The target is an HTH crp-type domain-containing protein from an unclassified Tenacibaculum, possibly a single domain of it: MDKRLFEYLKLYTQKKNTNVIKLSHNELSKEIGTTREVISKILKQFELSGIVKLQFKQIELCKTDAYLE

The starting binder is an antibody Fv: VH: EVQLLESGGGVVQPGGSLRLSCAASGFTVSYSIMNWVRQAPGRGLEWVSAIMMHSDQAYYADSVKGRFTISRDNSKNTLYLQMNSLRAEDTAVYYCAKDVELGVGGELYAFMEYWGQGTLVTVSS VL: DIVMTQSPLSLPVTPGEPASISCRSSQSLLISPGINSLDWYLQKPGQSPQLLIYLASNRVSGVPDRFSGSGSGTDFTLKISRVEAEDVGVYYCMQDLRAPVTFGQGTRLEIK

The two are predicted to dock like this:
Amino acid sequence: MDKRLFEYLKLYTQKKNTNVIKLSHNELSKEIGTTREVISKILKQFELSGIVKLQFKQIELCKTDAYLE
Amino acid sequence: EVQLLESGGGVVQPGGSLRLSCAASGFTVSYSIMNWVRQAPGRGLEWVSAIMMHSDQAYYADSVKGRFTISRDNSKNTLYLQMNSLRAEDTAVYYCAKDVELGVGGELYAFMEYWGQGTLVTVSS
Amino acid sequence: DIVMTQSPLSLPVTPGEPASISCRSSQSLLISPGINSLDWYLQKPGQSPQLLIYLASNRVSGVPDRFSGSGSGTDFTLKISRVEAEDVGVYYCMQDLRAPVTFGQGTRLEIK
């Protein structure tokens, strides 16, 4: 789940040419195929790791290389 | 349907404390951005605070920062506003408001569409 | 803070005539091309605010088509093509691009 969400956020920022994601946790859960609660837990983990910043009505992707081999 | 009912307003002296409640039904409060907005008698709307979905991440107007705390209790499906160090200028009707996601250009954006009826707070010596 | 300035603050209108309300922001509200973080609310006498227009120009379901919003960047307008008695109240523009969320001062629309 973590890696799937990260890759989705990365593709979103590339497609929109921005590091800002204006999708709700509900919309992300539908895109990833999981629950809102799981998305919220993973996003908190990403925030603690510095991968994202959780901001007013948006998510900022800060690291694009978090799941390198 | 979505319903919001504020309570906990009343008369309090300057420097006092009060906790407002917003009982929610028809949706899960933690899955929405929730807001407090106030309106002093005869005056315009002033946004007070918001709490983000699925987190304790909260934002405040400068006029209330450090004195007010927004929170929610998911087991009671209820939003709160703890107001400390109250001042005369905090006298207002306090509304809670729920954001709704509306689509534009294939993306969803959040807007305060559902509002409660408000609860009156009077800070008077 | 983004300051929102409305004009006029008082708007007496004859029923059936058009009305126009201006809102100016101290910073651009543009999120992306064609998308501005500017909303319009109506507060009818004795009622809670209700959302009319979101993202500058999109009517909420159930809002009559005589209401229209336009503008981009820092200058926005709400128009009512033919004012009716039920349109009486205070109109607010609002931005939520950045916290703190801010409203305009309000425009009181009255029937004269």

The site spans helical residues (Y12, K16, H25, E27, R36, E37, S40), a strand (L54, Q55) and loops (K22 to S24, F56, K57). Target residues carry no prefix, while H: and L: mark the binder's heavy and light chains, each numbered sequentially. At the start, both chains gather around F56 and K57, CDR-H1 meets R36 and E37, and CDR-H3 reaches Y12 and K16.

All structures and outcomes here come from prediction, and none reflects a measured affinity. Each candidate is made from, and compared with, the best design so far, called the baseline.

What follows from Y to S at position H:31? The edit is predicted to be tolerated, with no real change, and the baseline stays. Tyrosine lies against R36 and E37 and hydrogen bonds to E37, whereas serine makes no lasting contact. Either that patch contributes little, or rearranged contacts elsewhere compensate.

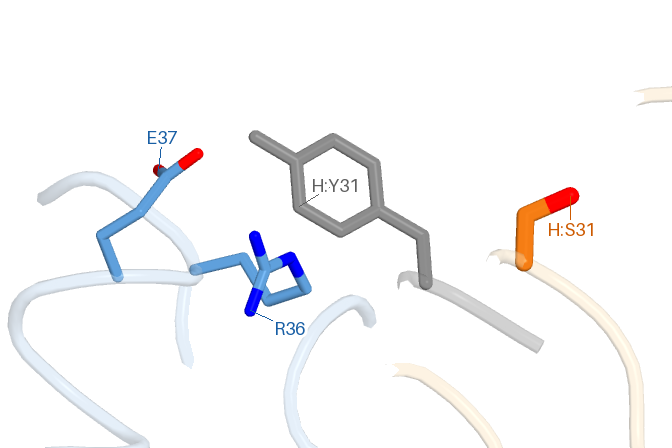
Y to S at position H:31 near R36 and E37, with the old side chain gray, the new one orange and target residues blue. In every panel, a dashed line is a polar contact in that particular model; a bond that most other predictions lack is treated as absent in the text.

How does M to Y at position H:53 fare together with A to R at position L:99? The pair is predicted to destabilize the complex greatly and is dropped. The methionine rests on S24 and H25 and the alanine on F56, but the candidate cannot be placed reliably. Crowding by the larger side chains is plausible, though neither edit can be blamed alone.

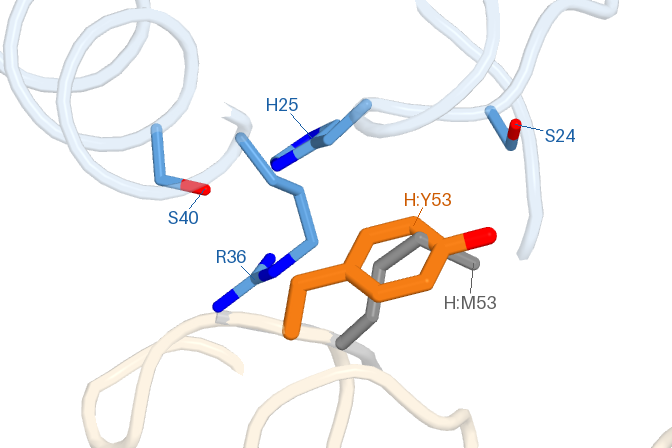
M to Y at position H:53, with S24, H25, R36 and S40.

What about Y to K at position H:59? This is a large predicted loss, so tyrosine stays. It lies against F56 and hydrogen bonds to that residue's backbone. The lysine candidate has no trustworthy pose, but a flexible cation is probably a poor substitute for a ring and hydroxyl doing both jobs.

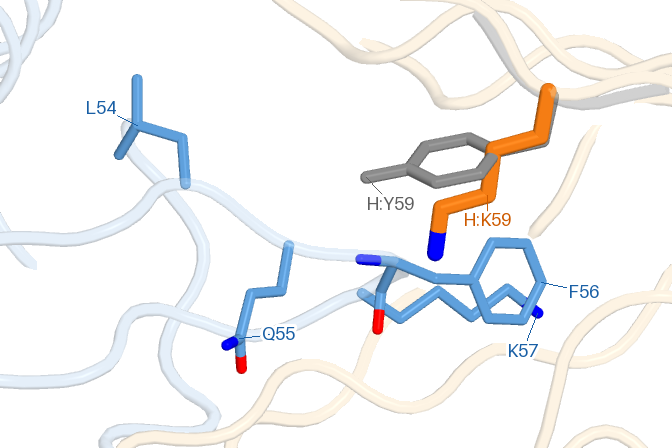
Y to K at position H:59, laid onto the earlier pose beside L54, Q55, F56 and K57.

What does D to A at position L:96 do? It is computed to be unfavorable and is set aside. Aspartate touches F56 and forms a salt bridge with K57. The candidate's placement is uncertain, but alanine cannot pair with a charge, which likely accounts for the loss.

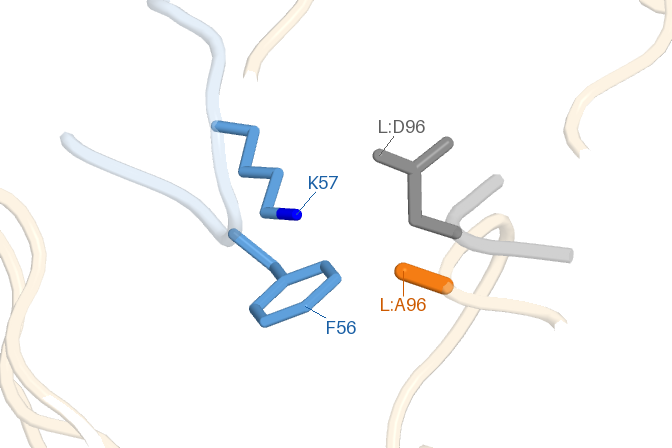
D to A at position L:96, beside F56 and K57.

How does M to E at position H:53 compare? It is predicted to stabilize the complex greatly, and this candidate becomes the baseline. Glutamate keeps methionine's contacts with S24 and H25 and adds a hydrogen bond to the H25 backbone. Elsewhere in CDR-H2, H:Q57 gains a bond to the Q55 backbone. H25 lies where a loop gives way to a helix, and the exposed backbone NH groups typical of such places probably suit a carboxylate.

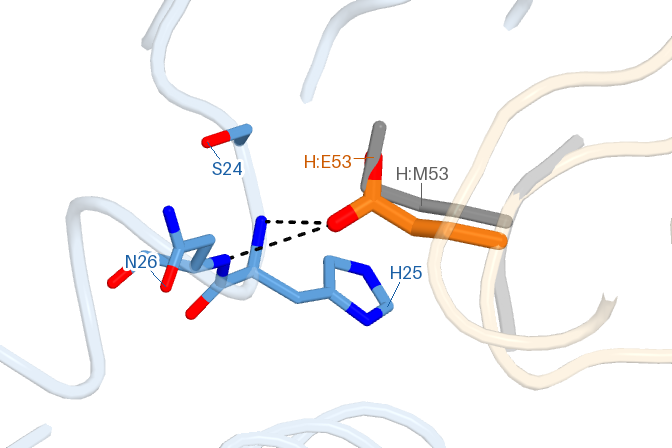
M to E at position H:53, with S24, H25 and N26.

What happens with E to Q at position H:53? The edit is predicted to be damaging, and glutamate is kept. Glutamine still touches H25 but loses the backbone bond and the S24 contact. Because the two side chains are nearly the same size, the comparison points to the charged carboxylate as the useful feature.

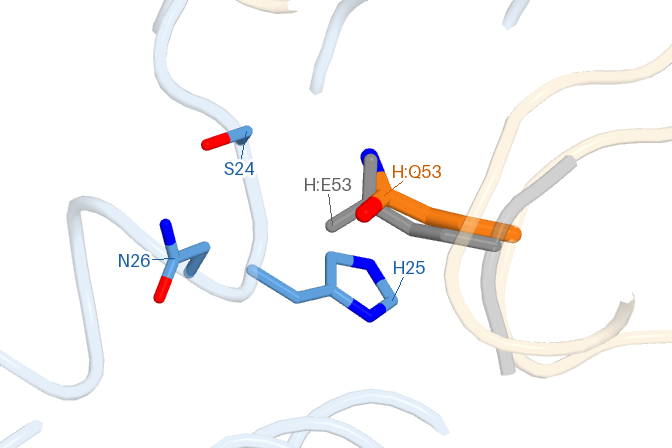
E to Q at position H:53, with S24, H25 and N26.

What comes of pairing Y to E at position H:31 with I to Y at position L:31? The result is a predicted loss, and neither edit is kept. H:E31 gives up the contacts with R36 and E37, while L:Y31 stays against K22 and adds a hydrogen bond to it. Since serine is tolerated at H:31, lost contact seems an insufficient explanation. Repulsion from E37 or the bulk of the new tyrosine could contribute, but the pair does not separate them.

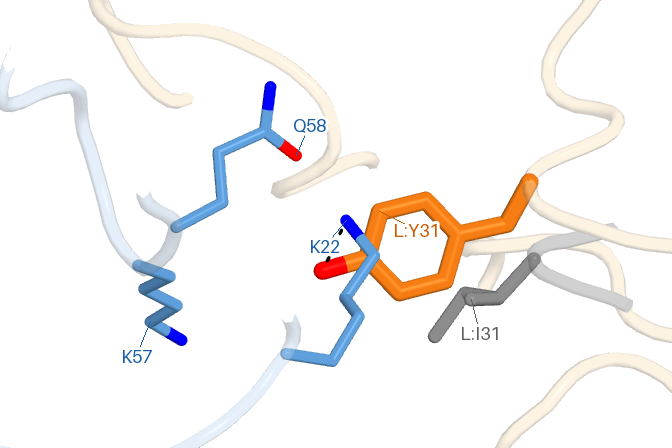
I to Y at position L:31, with K22, K57 and Q58.

What is the effect of L to T at position H:108? It is computed to be favorable and joins the baseline. Leucine at this CDR-H3 position leans on E27; threonine instead meets L23 and S24, and its backbone hydrogen bonds to the backbone of K22. H:G105 also gains a backbone bond to K16, although H:E107 loses its salt bridge there. The smaller residue may let the two loops lie closer together.

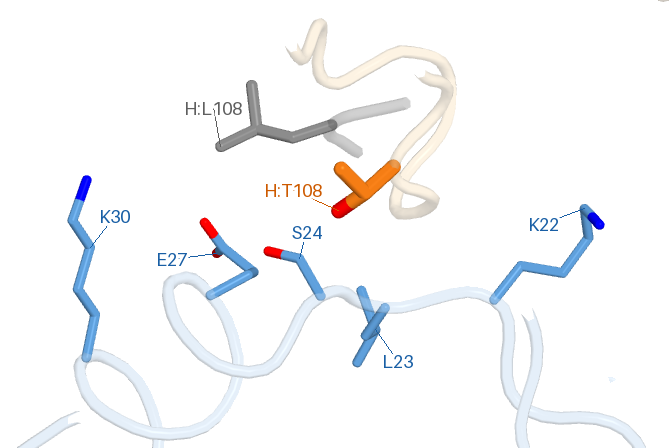
L to T at position H:108, with K22, L23, S24 and E27.

How do T to I at position H:28 and S to N at position L:32 fare together? They are predicted to be neutral and are not carried forward. Neither position holds a steady contact with the target before or after, which fits the lack of effect.

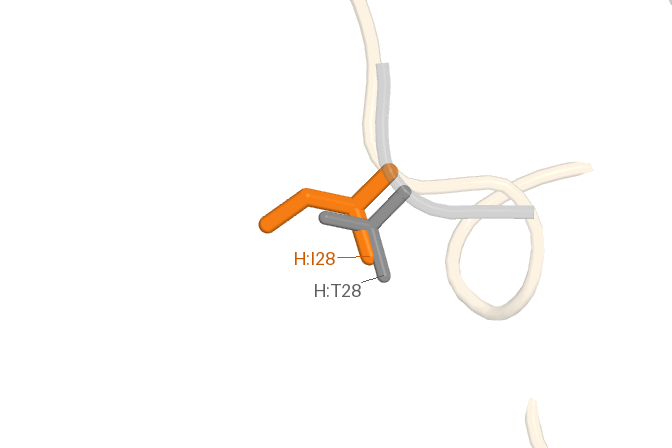
T to I at position H:28, with no target residue near enough to draw.

What about Y to P at position H:31? Proline is predicted to destabilize the complex, so the baseline stands. It touches R36, as tyrosine does in this baseline, but contacts shift in CDR-H2: H:M52 leaves K57, H:E53 leaves S24 and H:H54 leaves R36, while new polar contacts form with S40 and K44. Proline's constrained backbone may disturb the neighboring loop.

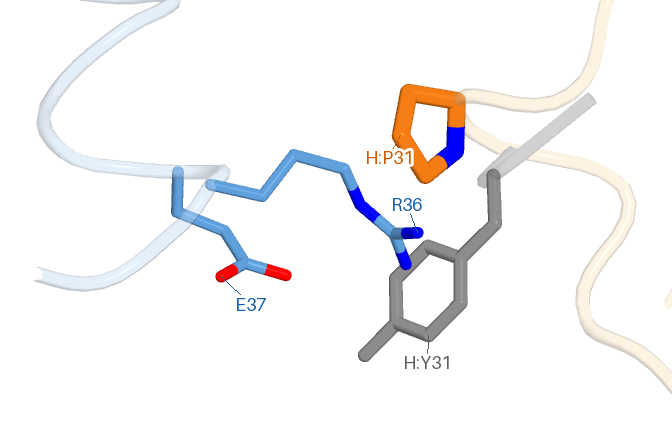
Y to P at position H:31, beside R36 and E37.

What does I to L at position L:31 bring? The edit is predicted to be tolerated without a gain, and isoleucine remains. Both isomers rest on K22, presumably along its hydrocarbon stem, so the exact branching seems unimportant.

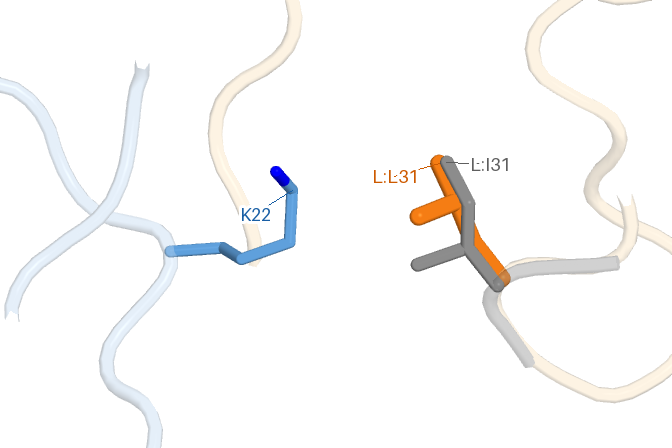
I to L at position L:31, next to K22.

What happens when A to G at position H:50 accompanies G to N at position H:106? Together they are computed to be highly unfavorable and are discarded. H:50 only grazes F56 in either form. H:G106 skims Y12, K16 and L23, whereas asparagine brushes E27, and the binder shifts on the target, losing contacts with R36, S24 and S40. Glycine may permit a CDR-H3 shape that asparagine disrupts, but neither edit is tested alone.

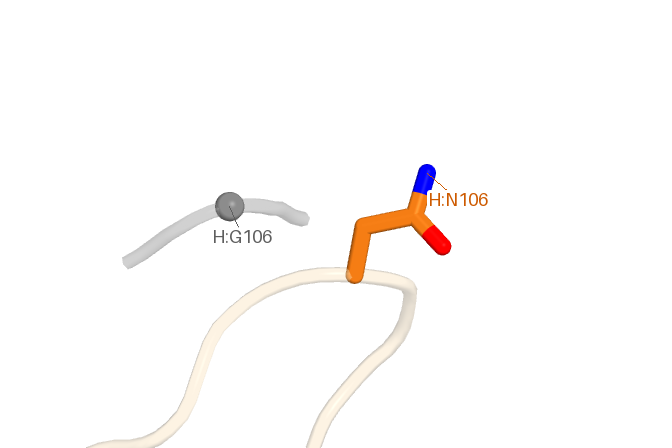
G to N at position H:106, with the old binder laid onto the new pose and no target residue near enough to draw.

How does Y to R at position H:31 turn out? No clear change is predicted, and tyrosine stays. Arginine keeps the contact with R36 and forms a salt bridge with E37, but it also brings its positive charge close to R36. Attraction and repulsion may roughly cancel.

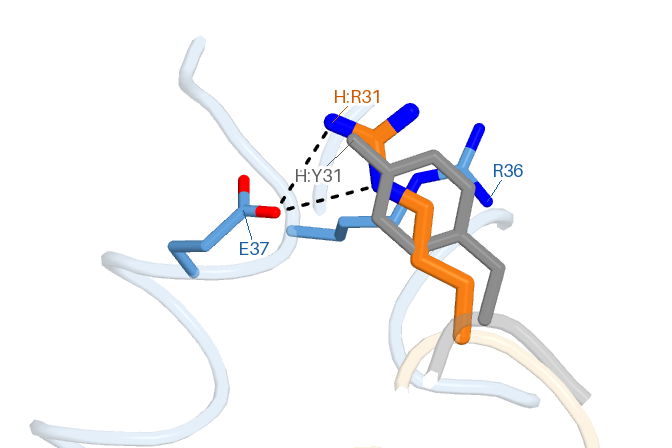
Y to R at position H:31, beside R36 and E37.

What follows from Y to M at position H:59 plus V to P at position L:101? The predicted loss is large, and both are dropped. Methionine still touches F56 but lacks tyrosine's bond to its backbone, and proline loses valine's contact with F56. Nearby hydrogen bonds to Q55 and K57 also vanish. The share of each edit is unknown, but the arrangement around F56 again appears sensitive.

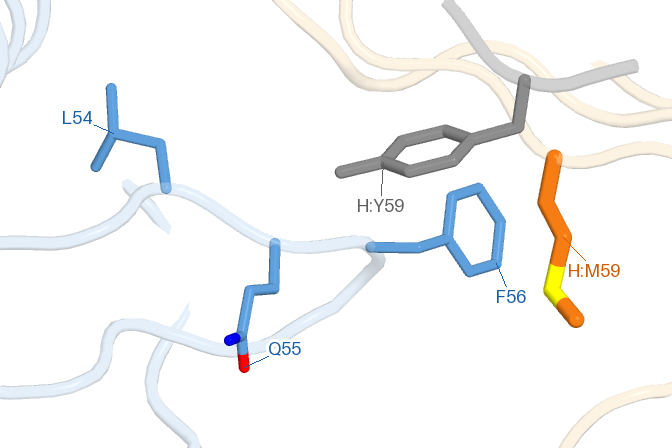
Y to M at position H:59, with L54, Q55 and F56.

And H to N at position H:54 with G to F at position H:103? This pair is predicted to be advantageous, and both enter the baseline. Histidine lies against H25, R36, E37 and S40, a patch that asparagine only skims. Phenylalanine settles on L23 and E27, where glycine has no steady contact. Covering nonpolar surface with the ring is a plausible source of the gain, although the credit cannot be divided between the edits.

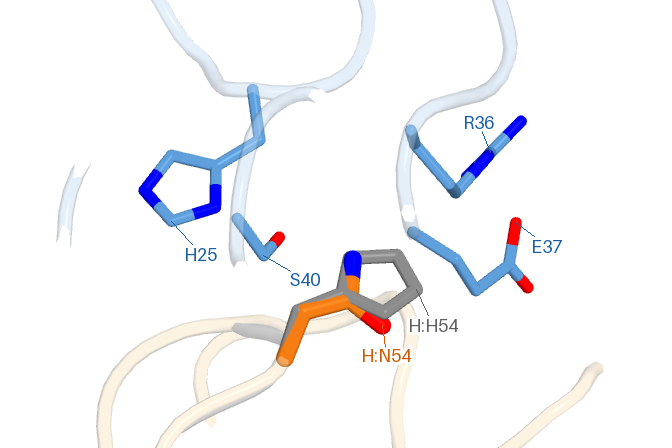
H to N at position H:54, with H25, R36, E37 and S40.

What does P to D at position L:33 do? It is computed to be neutral, leaving the baseline unchanged. Neither residue engages the target steadily from this part of CDR-L1, so the added charge apparently finds no partner.

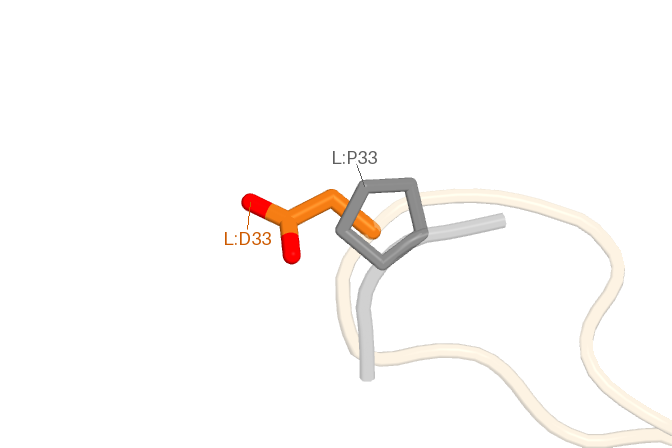
P to D at position L:33, with no target residue in drawing range.

How does D to W at position H:99 fare? It is predicted to be damaging, and aspartate is retained. Tryptophan lies against F56 and K57 but gives up the salt bridge to K57. Meanwhile H:I33 and H:M52 lose contact with K57, and L:D96 with F56. The ring seems to displace its neighbors while removing a useful charge.

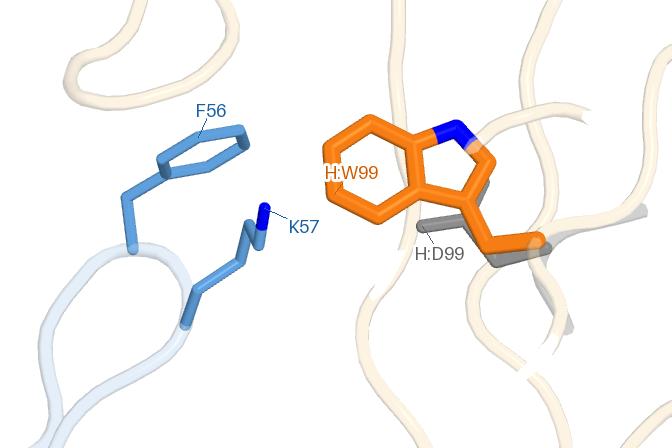
D to W at position H:99, beside F56 and K57.

What about S to N at position L:32 on its own? The edit is predicted to be tolerated but brings no gain, so it is not adopted. Neither side chain has a lasting target contact, and hydrogen bonds appearing elsewhere, to L54 and Y12, make no evident difference.

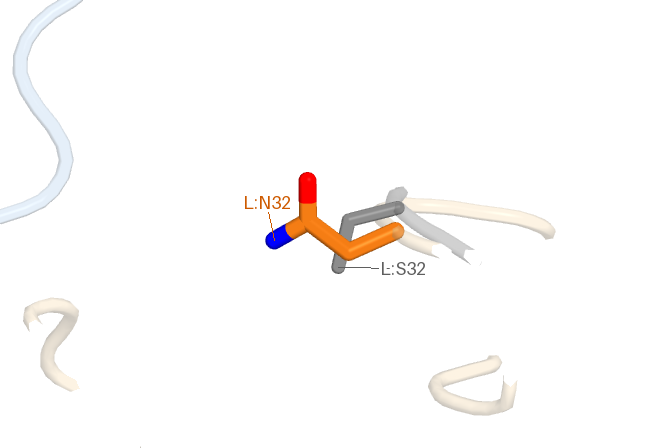
S to N at position L:32, with no target residue close enough to show.

The best design overall carries M to E at position H:53, H to N at position H:54, G to F at position H:103 and L to T at position H:108. It is a large predicted gain over the start, and its interface is modelled with confidence.

Its sequence is: VH: EVQLLESGGGVVQPGGSLRLSCAASGFTVSYSIMNWVRQAPGRGLEWVSAIMENSDQAYYADSVKGRFTISRDNSKNTLYLQMNSLRAEDTAVYYCAKDVELFVGGETYAFMEYWGQGTLVTVSS VL: DIVMTQSPLSLPVTPGEPASISCRSSQSLLISPGINSLDWYLQKPGQSPQLLIYLASNRVSGVPDRFSGSGSGTDFTLKISRVEAEDVGVYYCMQDLRAPVTFGQGTRLEIK

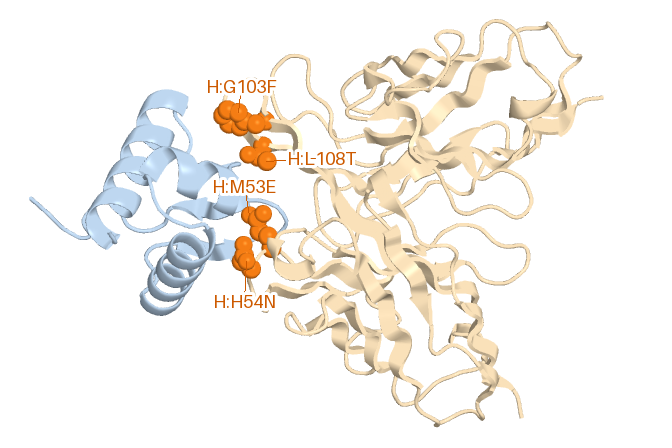
The whole final complex, with the target pale blue, the binder pale orange and side chains that differ from the start as orange spheres.

Against this target, the predictions favor a binder that encloses F56 and supplies acids to K57. That means tyrosine at H:59 for both packing and a backbone hydrogen bond, the nonpolar H:M52, L:A99 and L:V101 around F56, and aspartates at H:99 and L:96. Along K22 to E27, they favor glutamate at H:53 to engage the H25 backbone and a compact threonine at H:108. Phenylalanine at H:103 against L23 and E27 is favored too, though it is tested only alongside asparagine at H:54.

There is more latitude at H:28, L:32 and L:33, while L:31 accepts leucine and H:31 accepts serine or arginine. The predictions argue against removing either acid beside K57, neutralizing H:E53, replacing H:Y59 or putting proline at H:31. On the weaker evidence of paired edits, they also discourage added bulk at H:53, H:106 and L:99, and proline at L:101.